# A minibinder on the strands and proline-rich loop of a beta flower protein

The surface this binder covers has two parts: beta strands bearing valines and tyrosines, and a long loop rich in proline, valine and alanine. Both belong to the target, a 4-fold beta flower domain-containing protein from Hyphomicrobiales. The binder is a helical protein of 66 residues.

Target sequence, possibly a single domain of the protein: MDFHDQNGRATHYIDQGGVLYTWAGMAVGVLYGSDLYDNQGNQIGIVESGWIRDLSGDAVAFARGASGGPLPPVTKVQPVKGVPEVPPVPAVPAIPQVRAVPSLRWSGYSLDDILHVR

Starting binder sequence: SAEEARFQAALFQMLIIMRDAVLAGNPDFDEIKAEFERKNPMSPERRAKYERDLEEAERLIRELAR

Predicted structure:
């Protein structure tokens, strides 16, 4: 599933096994159920109805056909995906946070911000 | 590689299942590990690393119940 930022640019994708990649192919997180974790084992967001949301319930990224969020922009042409890189060392998962109510707002944070990737 | 990223993700997902089991009062991981190992066959080198990493991870997960 391919995810786009607030400007409609493809930035990340989640593969069939639940690995979250940057478009360049860097493994930056893992999905389990609706809960999105970073490489440090901390829950950083929720994936539901085509949205990635931060822990406050605000929209961070969208897939085509997402519902129940802010009006998504027209998606831009997707570049070629990078070759997957070496995965990070596994971490012990932290206790998941209580799920916040989904909002109709864009987050003030990007997906890279909440993943703490640079 | 994509294969290695998927293995590490599956391992992390198993640790989530173990955490949930411990928090629900069931610290017996035997069936959880058996299912993972059946679904994710390993080379001898990968298995040796997995067993070392898992031993430490199980210890840390059990600390969550204390």
């Amino acid at each position: 599933m391919d995810f786009h930022d607030q400007n409609g640019r493809a930035t990340h994708y989640i593969d069939q096994g639940g690995v979250l990649y940057t478009w360049a192919g860097m493994a930056v997180g893992v999905l389990y159920g609706s809960d999105l974790y970073d490489n440090q084992g901390n829950q950083i967001g929720i994936v539901e109805s085509g949205w990635i949301r931060d822990l406050s319930g605000d929209a961070v990224a969208f897939a085509r056909g997402a519902s129940g969020g802010p009006l998504p922009p027209v998606t831009k042409v997707q570049p070629v995906k990078g070759v997957p890189e070496v995965p990070p060392v596994p971490a012990v998962p932290a206790i998941p946070q209580v799920r916040a109510v989904p909002s109709l707002r864009w987050s003030g944070y990007s997906l890279d911000d909440i993943l703490h990737v640079r | 590689s994509a294969e290695e990223a998927r293995f590490q993700a599956a391992l992390f997902q198993m640790l989530i299942i173990m955490r949930d089991a411990v928090l629900a009062g069931n610290p017996d991981f035997d069936e959880i590990k058996a299912e993972f190992e059946r679904k994710n066959p390993m080379s001898p080198e990968r298995r040796a690393k997995y067993e070392r990493d898992l031993e430490e991870a199980e210890r840390l997960i059990r600390e969550l119940a204390r």

All structures and binding outcomes here are computed, not measured. Each mutant is made from, and compared with, the best binder so far, called the working design. Edited residues always belong to the binder.

## Helix 1 along the strands and loop

The first mutant has tyrosine in place of Phe12, and predicted binding drops sharply. Phe12 lies in helix 1, between the target's strand residues Val30 and Tyr37 and its loop residues Ala91 and Pro93, and also touches Gly41. The mutant cannot be placed reliably on the target. Its added hydroxyl probably lacks room or a polar partner in this largely nonpolar site.

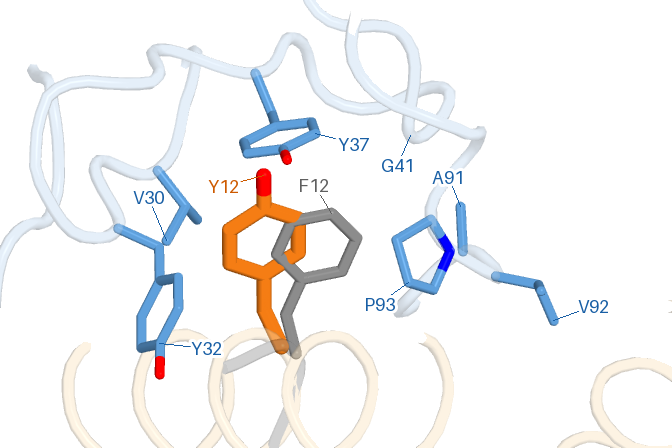
Tyrosine in place of Phe12, laid onto the earlier pose near target Val30, Tyr37 and Pro93, with the old side chain gray, the new one orange and target residues blue. These views use one predicted model apiece and draw its polar contacts as dashes; a bond that most other predictions lack is treated as absent in the text.

If methionine is put in place of Ala5, the target is expected to find the binder a much looser partner. Ala5, early in helix 1, rests against the target's Tyr21 and Pro87. No convincing complex forms with methionine, suggesting that the gap suits a methyl group but little more.

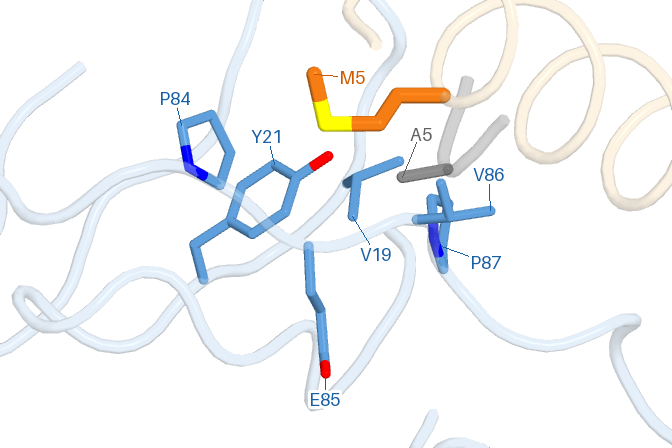
Methionine in place of Ala5, beside target Val19, Tyr21 and Pro87.

With valine in place of Arg19 and tryptophan in place of Leu60, the result is far poorer predicted binding. Arg19 hydrogen-bonds to the target's Tyr37 and Ala94 backbone while lying along Pro93 and Pro96. Leu60, in helix 3, meets the target's Val92. Valine cannot make those bonds and tryptophan is much bulkier than leucine, but the mutant's position is uncertain and neither edit can be singled out.

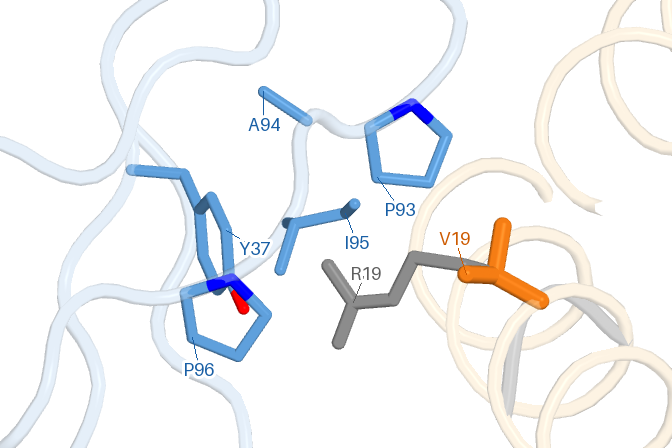
Valine in place of Arg19, laid onto the earlier pose near target Tyr37, Ala94 and Pro96.

The mutant with tyrosine in place of Ala9 and leucine in place of Ile16 looks, in the model, like a long step backward. Ala9 touches the target's Val30, and Ile16 sits among its Tyr32, Tyr37 and Pro93. No dependable pose emerges. Crowding by the new ring is plausible, although the reshaped side chain at 16 could also be responsible.

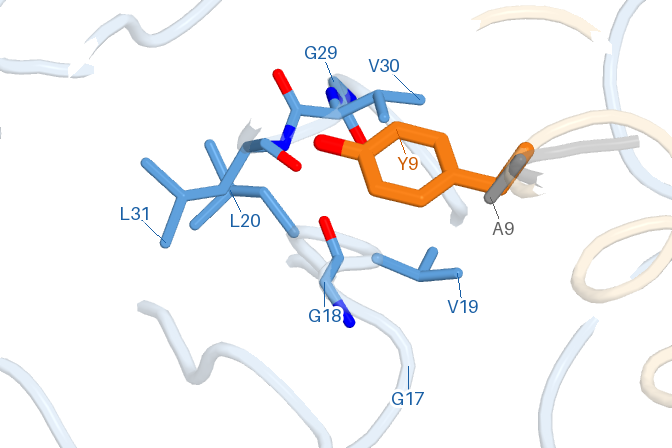
Tyrosine in place of Ala9, laid onto the earlier pose near target Gly17, Val19 and Val30.

The next mutant has aspartate in place of Glu4 and valine in place of Ile16, and predicted binding rises greatly. Glu4 only grazes the target's Pro87, whereas Asp4 settles against Val86. Val16 keeps the target's Tyr32 and Pro93 but gives up Tyr37.

Elsewhere, binder Leu15 gains target Pro90 and binder Leu23 gains target Ile95. The binder's Ala2, Ala5 and Ala9 lose the target's Pro84, Tyr21 and Val30, respectively. The shorter side chains may let helix 1 reseat along the loop, though the credit cannot be divided between them. Both edits enter the working design.

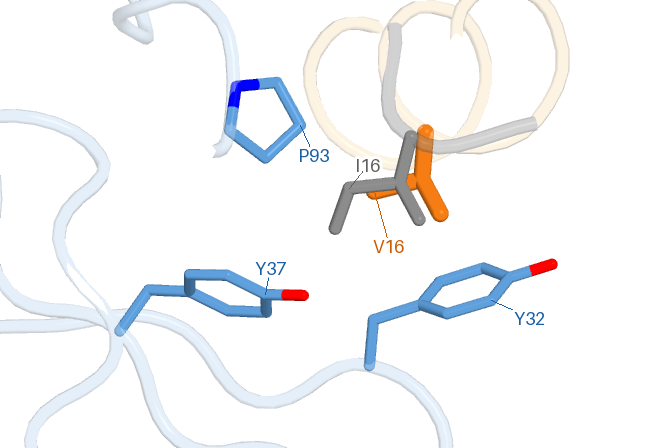
Valine in place of Ile16, beside target Tyr32, Tyr37 and Pro93.

If leucine is put in place of Arg19, the model makes the binder a far weaker partner. In the working design, arginine still touches the target's Pro93 and bonds to Tyr37 and the Ala94 backbone. Leucine offers nonpolar surface but no side-chain hydrogen-bond donor, which may explain why this mutant finds no settled position.

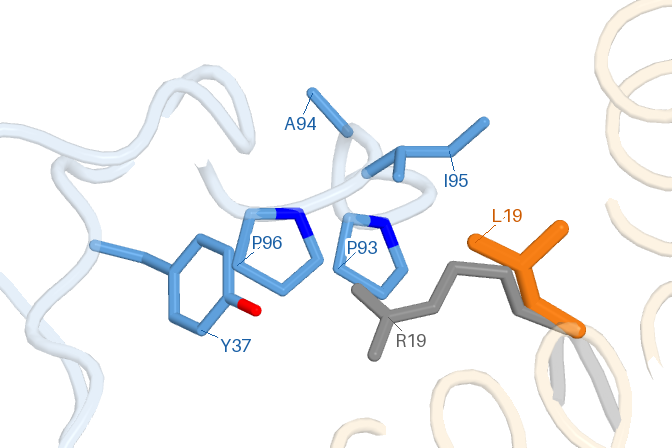
Leucine in place of Arg19, laid onto the earlier pose near target Tyr37, Pro93 and Ala94.

## Around the target's Val89, Val92 and Pro93

Leucine in place of Ile61 gives much poorer predicted binding. Ile61, in helix 3, lies against the target's Val92, and the mutant yields no trustworthy complex. The two side chains are isomers, so branching may matter, either against Val92 or within the binder. The contacts alone do not explain so large a loss.

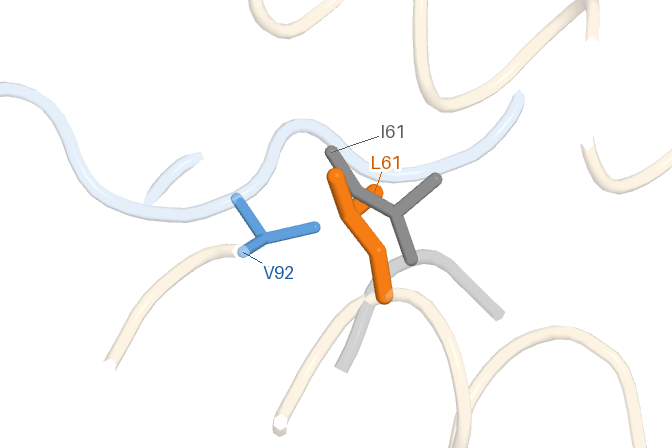
Leucine in place of Ile61, beside target Val92.

The mutant with histidine in place of Ala57 looks like a major setback in the prediction. Ala57, also in helix 3, just brushes the target's Val92. Histidine leaves the binding arrangement unresolved, perhaps because its rigid ring fits poorly so close to the helix backbone.

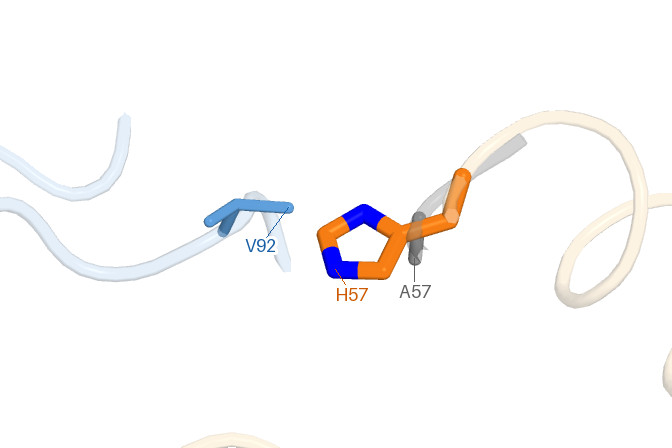
Histidine in place of Ala57, laid onto the earlier pose near target Val92.

With methionine in place of Arg19, modelled binding falls steeply. Methionine is long and flexible and might follow arginine's path over the target's Pro93, but it cannot donate hydrogen bonds to Tyr37 or Ala94. As with valine and leucine, no reliable pose results, which points to arginine's polar tip as the important feature.

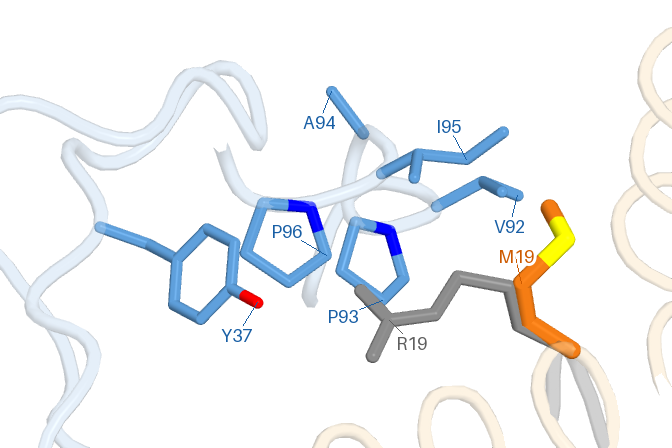
Methionine in place of Arg19, laid onto the earlier pose near target Tyr37, Pro93 and Ala94.

If lysine is put in place of Asp53, the binder is predicted to hold the target far more loosely. Asp53, in helix 3, hardly reaches the target's Val89. Lys53 makes fuller contact with it, as does the binder's Tyr50. These gains do not explain the loss. Reversing the charge may disturb the binder itself, and added contact evidently need not mean a better design.

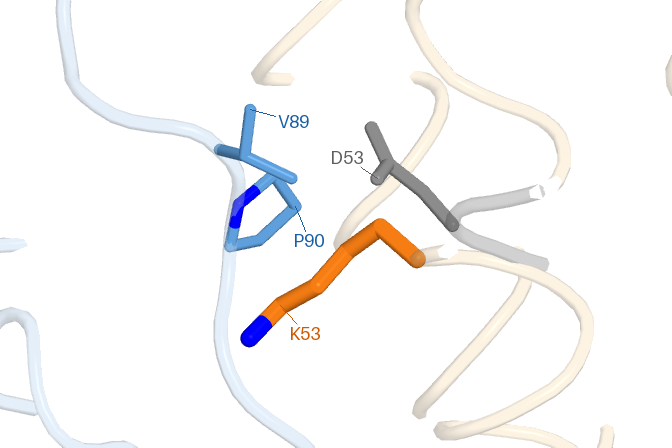
Lysine in place of Asp53, beside target Val89 and Pro90.

Leucine in place of Val16, together with leucine in place of Lys49, gives far worse computed binding. Val16 fits against the target's Tyr32 and Pro93, while Lys49 of helix 3 skims Val89. The mutant has no credible placement. This is the second losing pair to include Leu16, which casts suspicion on it without isolating it.

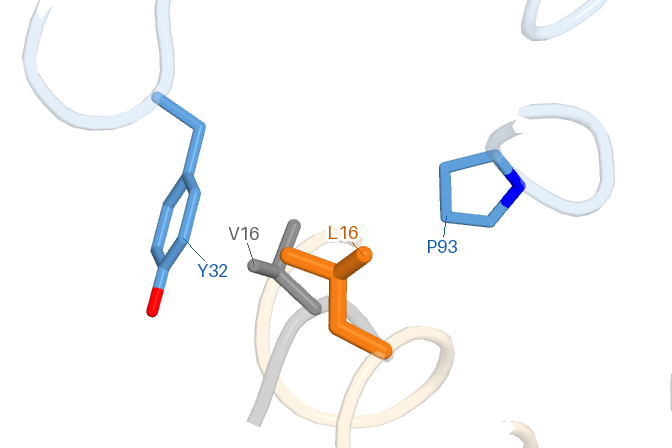
Leucine in place of Val16, beside target Tyr32 and Pro93.

## The target's loop from Val86 to Pro90

The mutant with aspartate in place of Ala5 looks much worse in the model. In the working design, Ala5 rests on the target's Pro87. Aspartate would bring both bulk and charge to that nonpolar ring, and no stable placement is found. Taken with the methionine result, this suggests that position 5 needs to stay small.

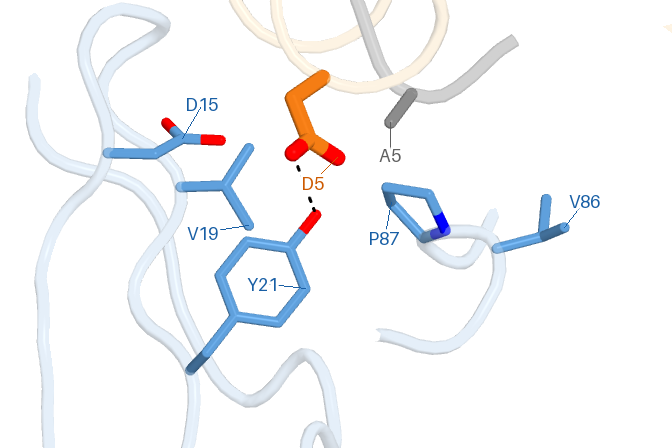
Aspartate in place of Ala5, beside target Asp15, Tyr21 and Pro87.

With phenylalanine in place of Leu15, predicted binding declines markedly. Leu15, in helix 1, lies on the target's Pro90, and Phe15 does the same. Aromatic rings often pair well with proline, so this contact does not account for the decline. The broad, flat ring may fit the surrounding space less well.

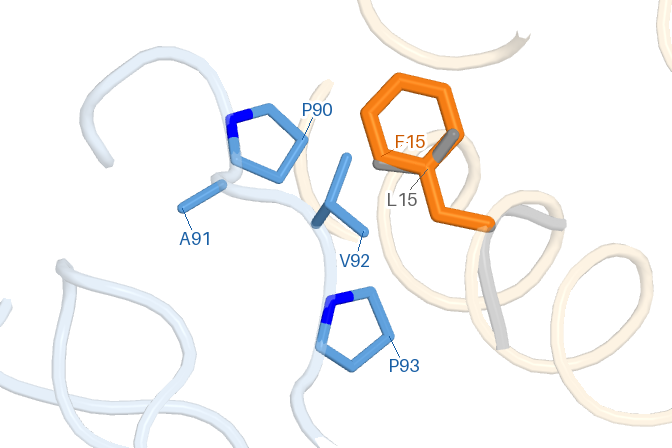
Phenylalanine in place of Leu15, beside target Pro90 and Pro93.

If aspartate is put in place of Gln8, the target is expected to find the binder a far looser partner. Gln8 extends from helix 1 over the target's Pro87 and Val89, whereas the mutant cannot be positioned with confidence. Aspartate is shorter and negatively charged, probably a poor match for nonpolar side chains and backbone carbonyls.

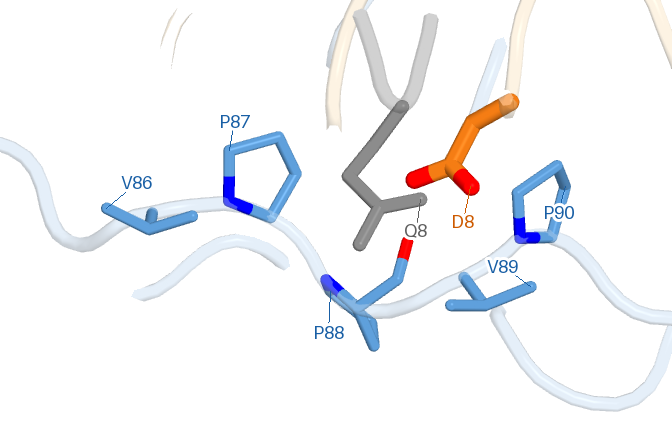
Aspartate in place of Gln8, beside target Pro87 and Val89.

Arginine in place of Gln8 gives improved predicted binding. Arg8 keeps the target's Pro87 and Val89, adds Val86 and Pro88, and hydrogen-bonds to the Pro87 backbone. Proline has no backbone NH, so a proline-rich loop offers mainly acceptors. Arginine seems to suit it by covering the nonpolar surface with its stem and donating a hydrogen bond from its tip. The edit joins the working design.

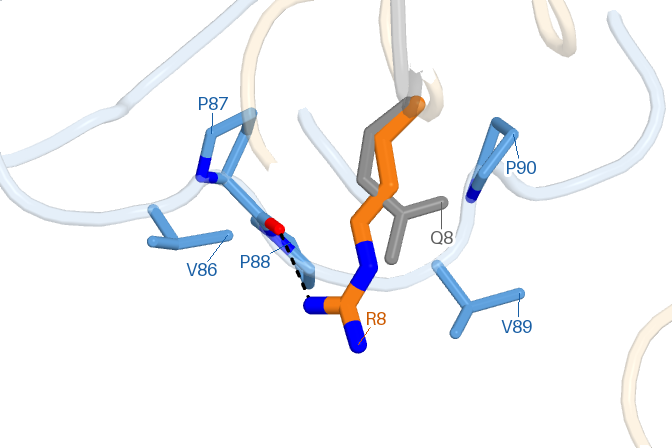
Arginine in place of Gln8, beside target Val86, Pro87, Pro88 and Val89.

The mutant with lysine in place of Ala57 looks like an improvement in the model. Where alanine scarcely meets the target's Val92, lysine lies against it and hydrogen-bonds to the Pro90 backbone, although binder Arg8 loses target Pro88. A flexible chain ending in a donor can apparently reach a carbonyl that histidine's short, rigid side chain cannot use. Lys57 is carried forward.

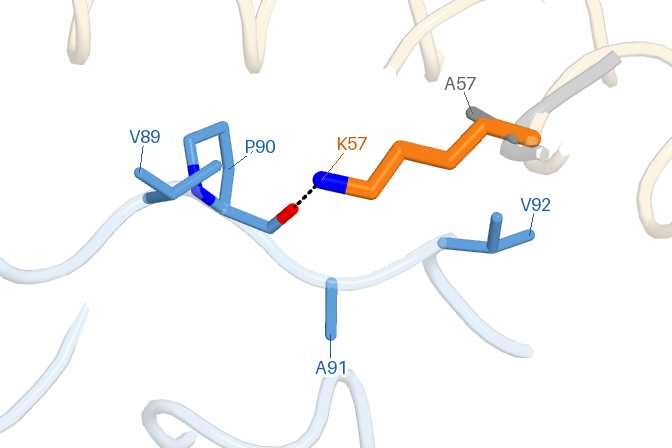
Lysine in place of Ala57, beside target Pro90 and Val92.

## The target's Pro90, Pro93 and Tyr32

With isoleucine in place of Leu15, computed binding drops a long way. Leu15 now spans the target's Pro90 and Pro93, while the mutant has no well-defined pose. Isoleucine is just as nonpolar but branches nearer the backbone. Together with phenylalanine, it suggests that this site selects for leucine's shape.

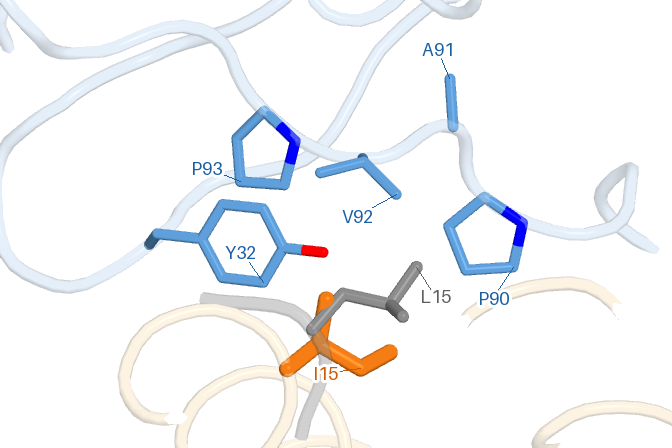
Isoleucine in place of Leu15, beside target Pro90 and Pro93.

If glutamate is put in place of Lys57, the binder becomes a much weaker partner by prediction. Lysine touches the target's Val92 and donates a hydrogen bond to the Pro90 backbone. Glutamate would present negative charge to that carbonyl oxygen, and the mutant gives no believable complex. This supports the inference that position 57 benefits from a donor with reach.

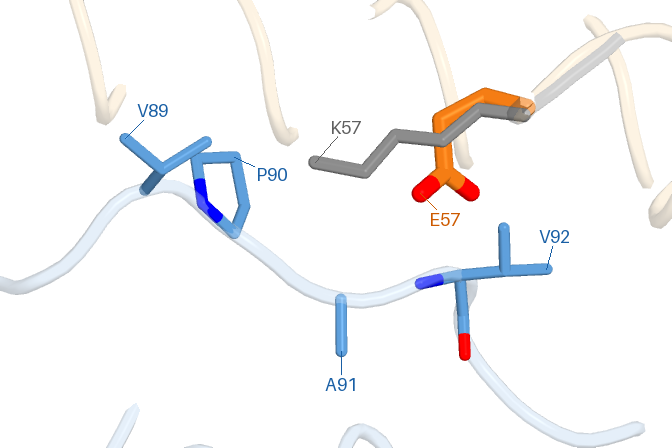
Glutamate in place of Lys57, laid onto the earlier pose near target Pro90 and Val92.

Leucine in place of Val16, this time alone, gives far poorer predicted binding. Leu16 keeps the target's Tyr32 and Pro93 and adds Tyr37, and binder Asp20 gains a hydrogen bond to target Tyr32. However, binder Ala9 loses target Gly17, and binder Gln13 loses target Tyr32. Leucine may shift the helix off its seat, whereas valine and isoleucine, both branched at the beta carbon, are accommodated. It may also have contributed to both earlier losses that included it.

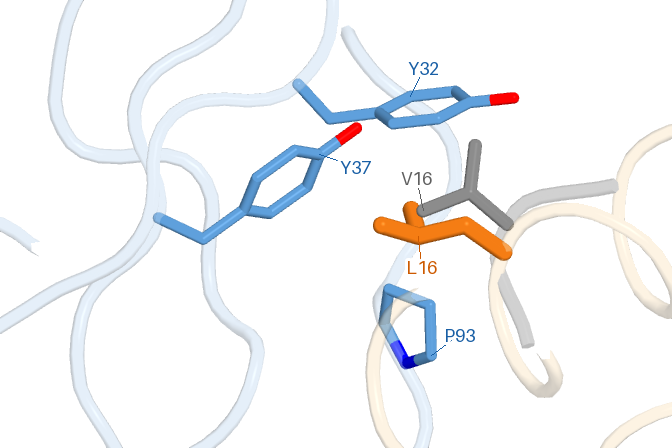
Leucine in place of Val16, beside target Tyr32, Tyr37 and Pro93.

## The interface as a whole

The best design carries aspartate in place of Glu4, arginine in place of Gln8, valine in place of Ile16 and lysine in place of Ala57. It is predicted to bind far better than the starting binder, and its interface is modelled with confidence.

Final binder sequence: SAEDARFRAALFQMLVIMRDAVLAGNPDFDEIKAEFERKNPMSPERRAKYERDLEEKERLIRELAR

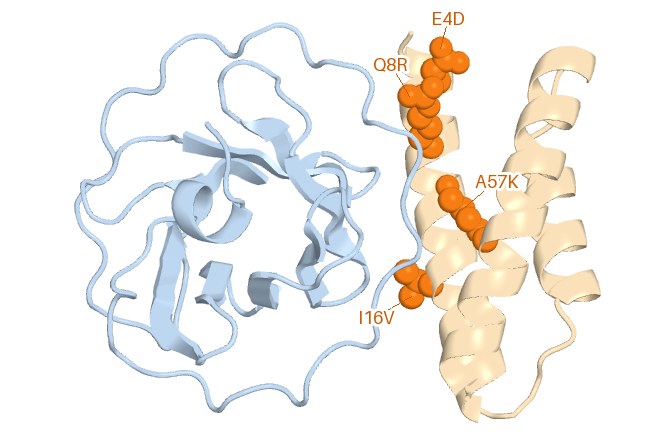
The final complex, with the target pale blue, the binder pale orange and side chains that differ from the start shown as orange spheres.

The predictions favor a closely fitted nonpolar center. The binder's Phe12 sits between the target's strands and loop, Leu15 spans Pro90 and Pro93, and Val16 meets Tyr32 and Pro93. Valine's advantage over isoleucine appears only alongside Asp4, which touches the target's Val86. The binder's Ala5 is best kept small, as probably is Ala9. On helix 3, Leu60 and Ile61 provide aliphatic cover for the target's Val92.

Around this center, the predictions favor long, positively charged donors that lie along the loop and bond to its backbone. The binder's Arg8 reaches the target's Pro87, Lys57 reaches Pro90, and Arg19 reaches Ala94 as well as the Tyr37 side chain. Positive charge alone is not enough, as lysine at 53 shows.

They disfavor acidic residues at binder positions 5, 8 and 57, histidine at 57, nonpolar replacements for Arg19, and even conservative edits at 12, 15 and 61 or leucine at 16. In these models, the target rewards precise nonpolar shape and donors placed to meet its loop carbonyls.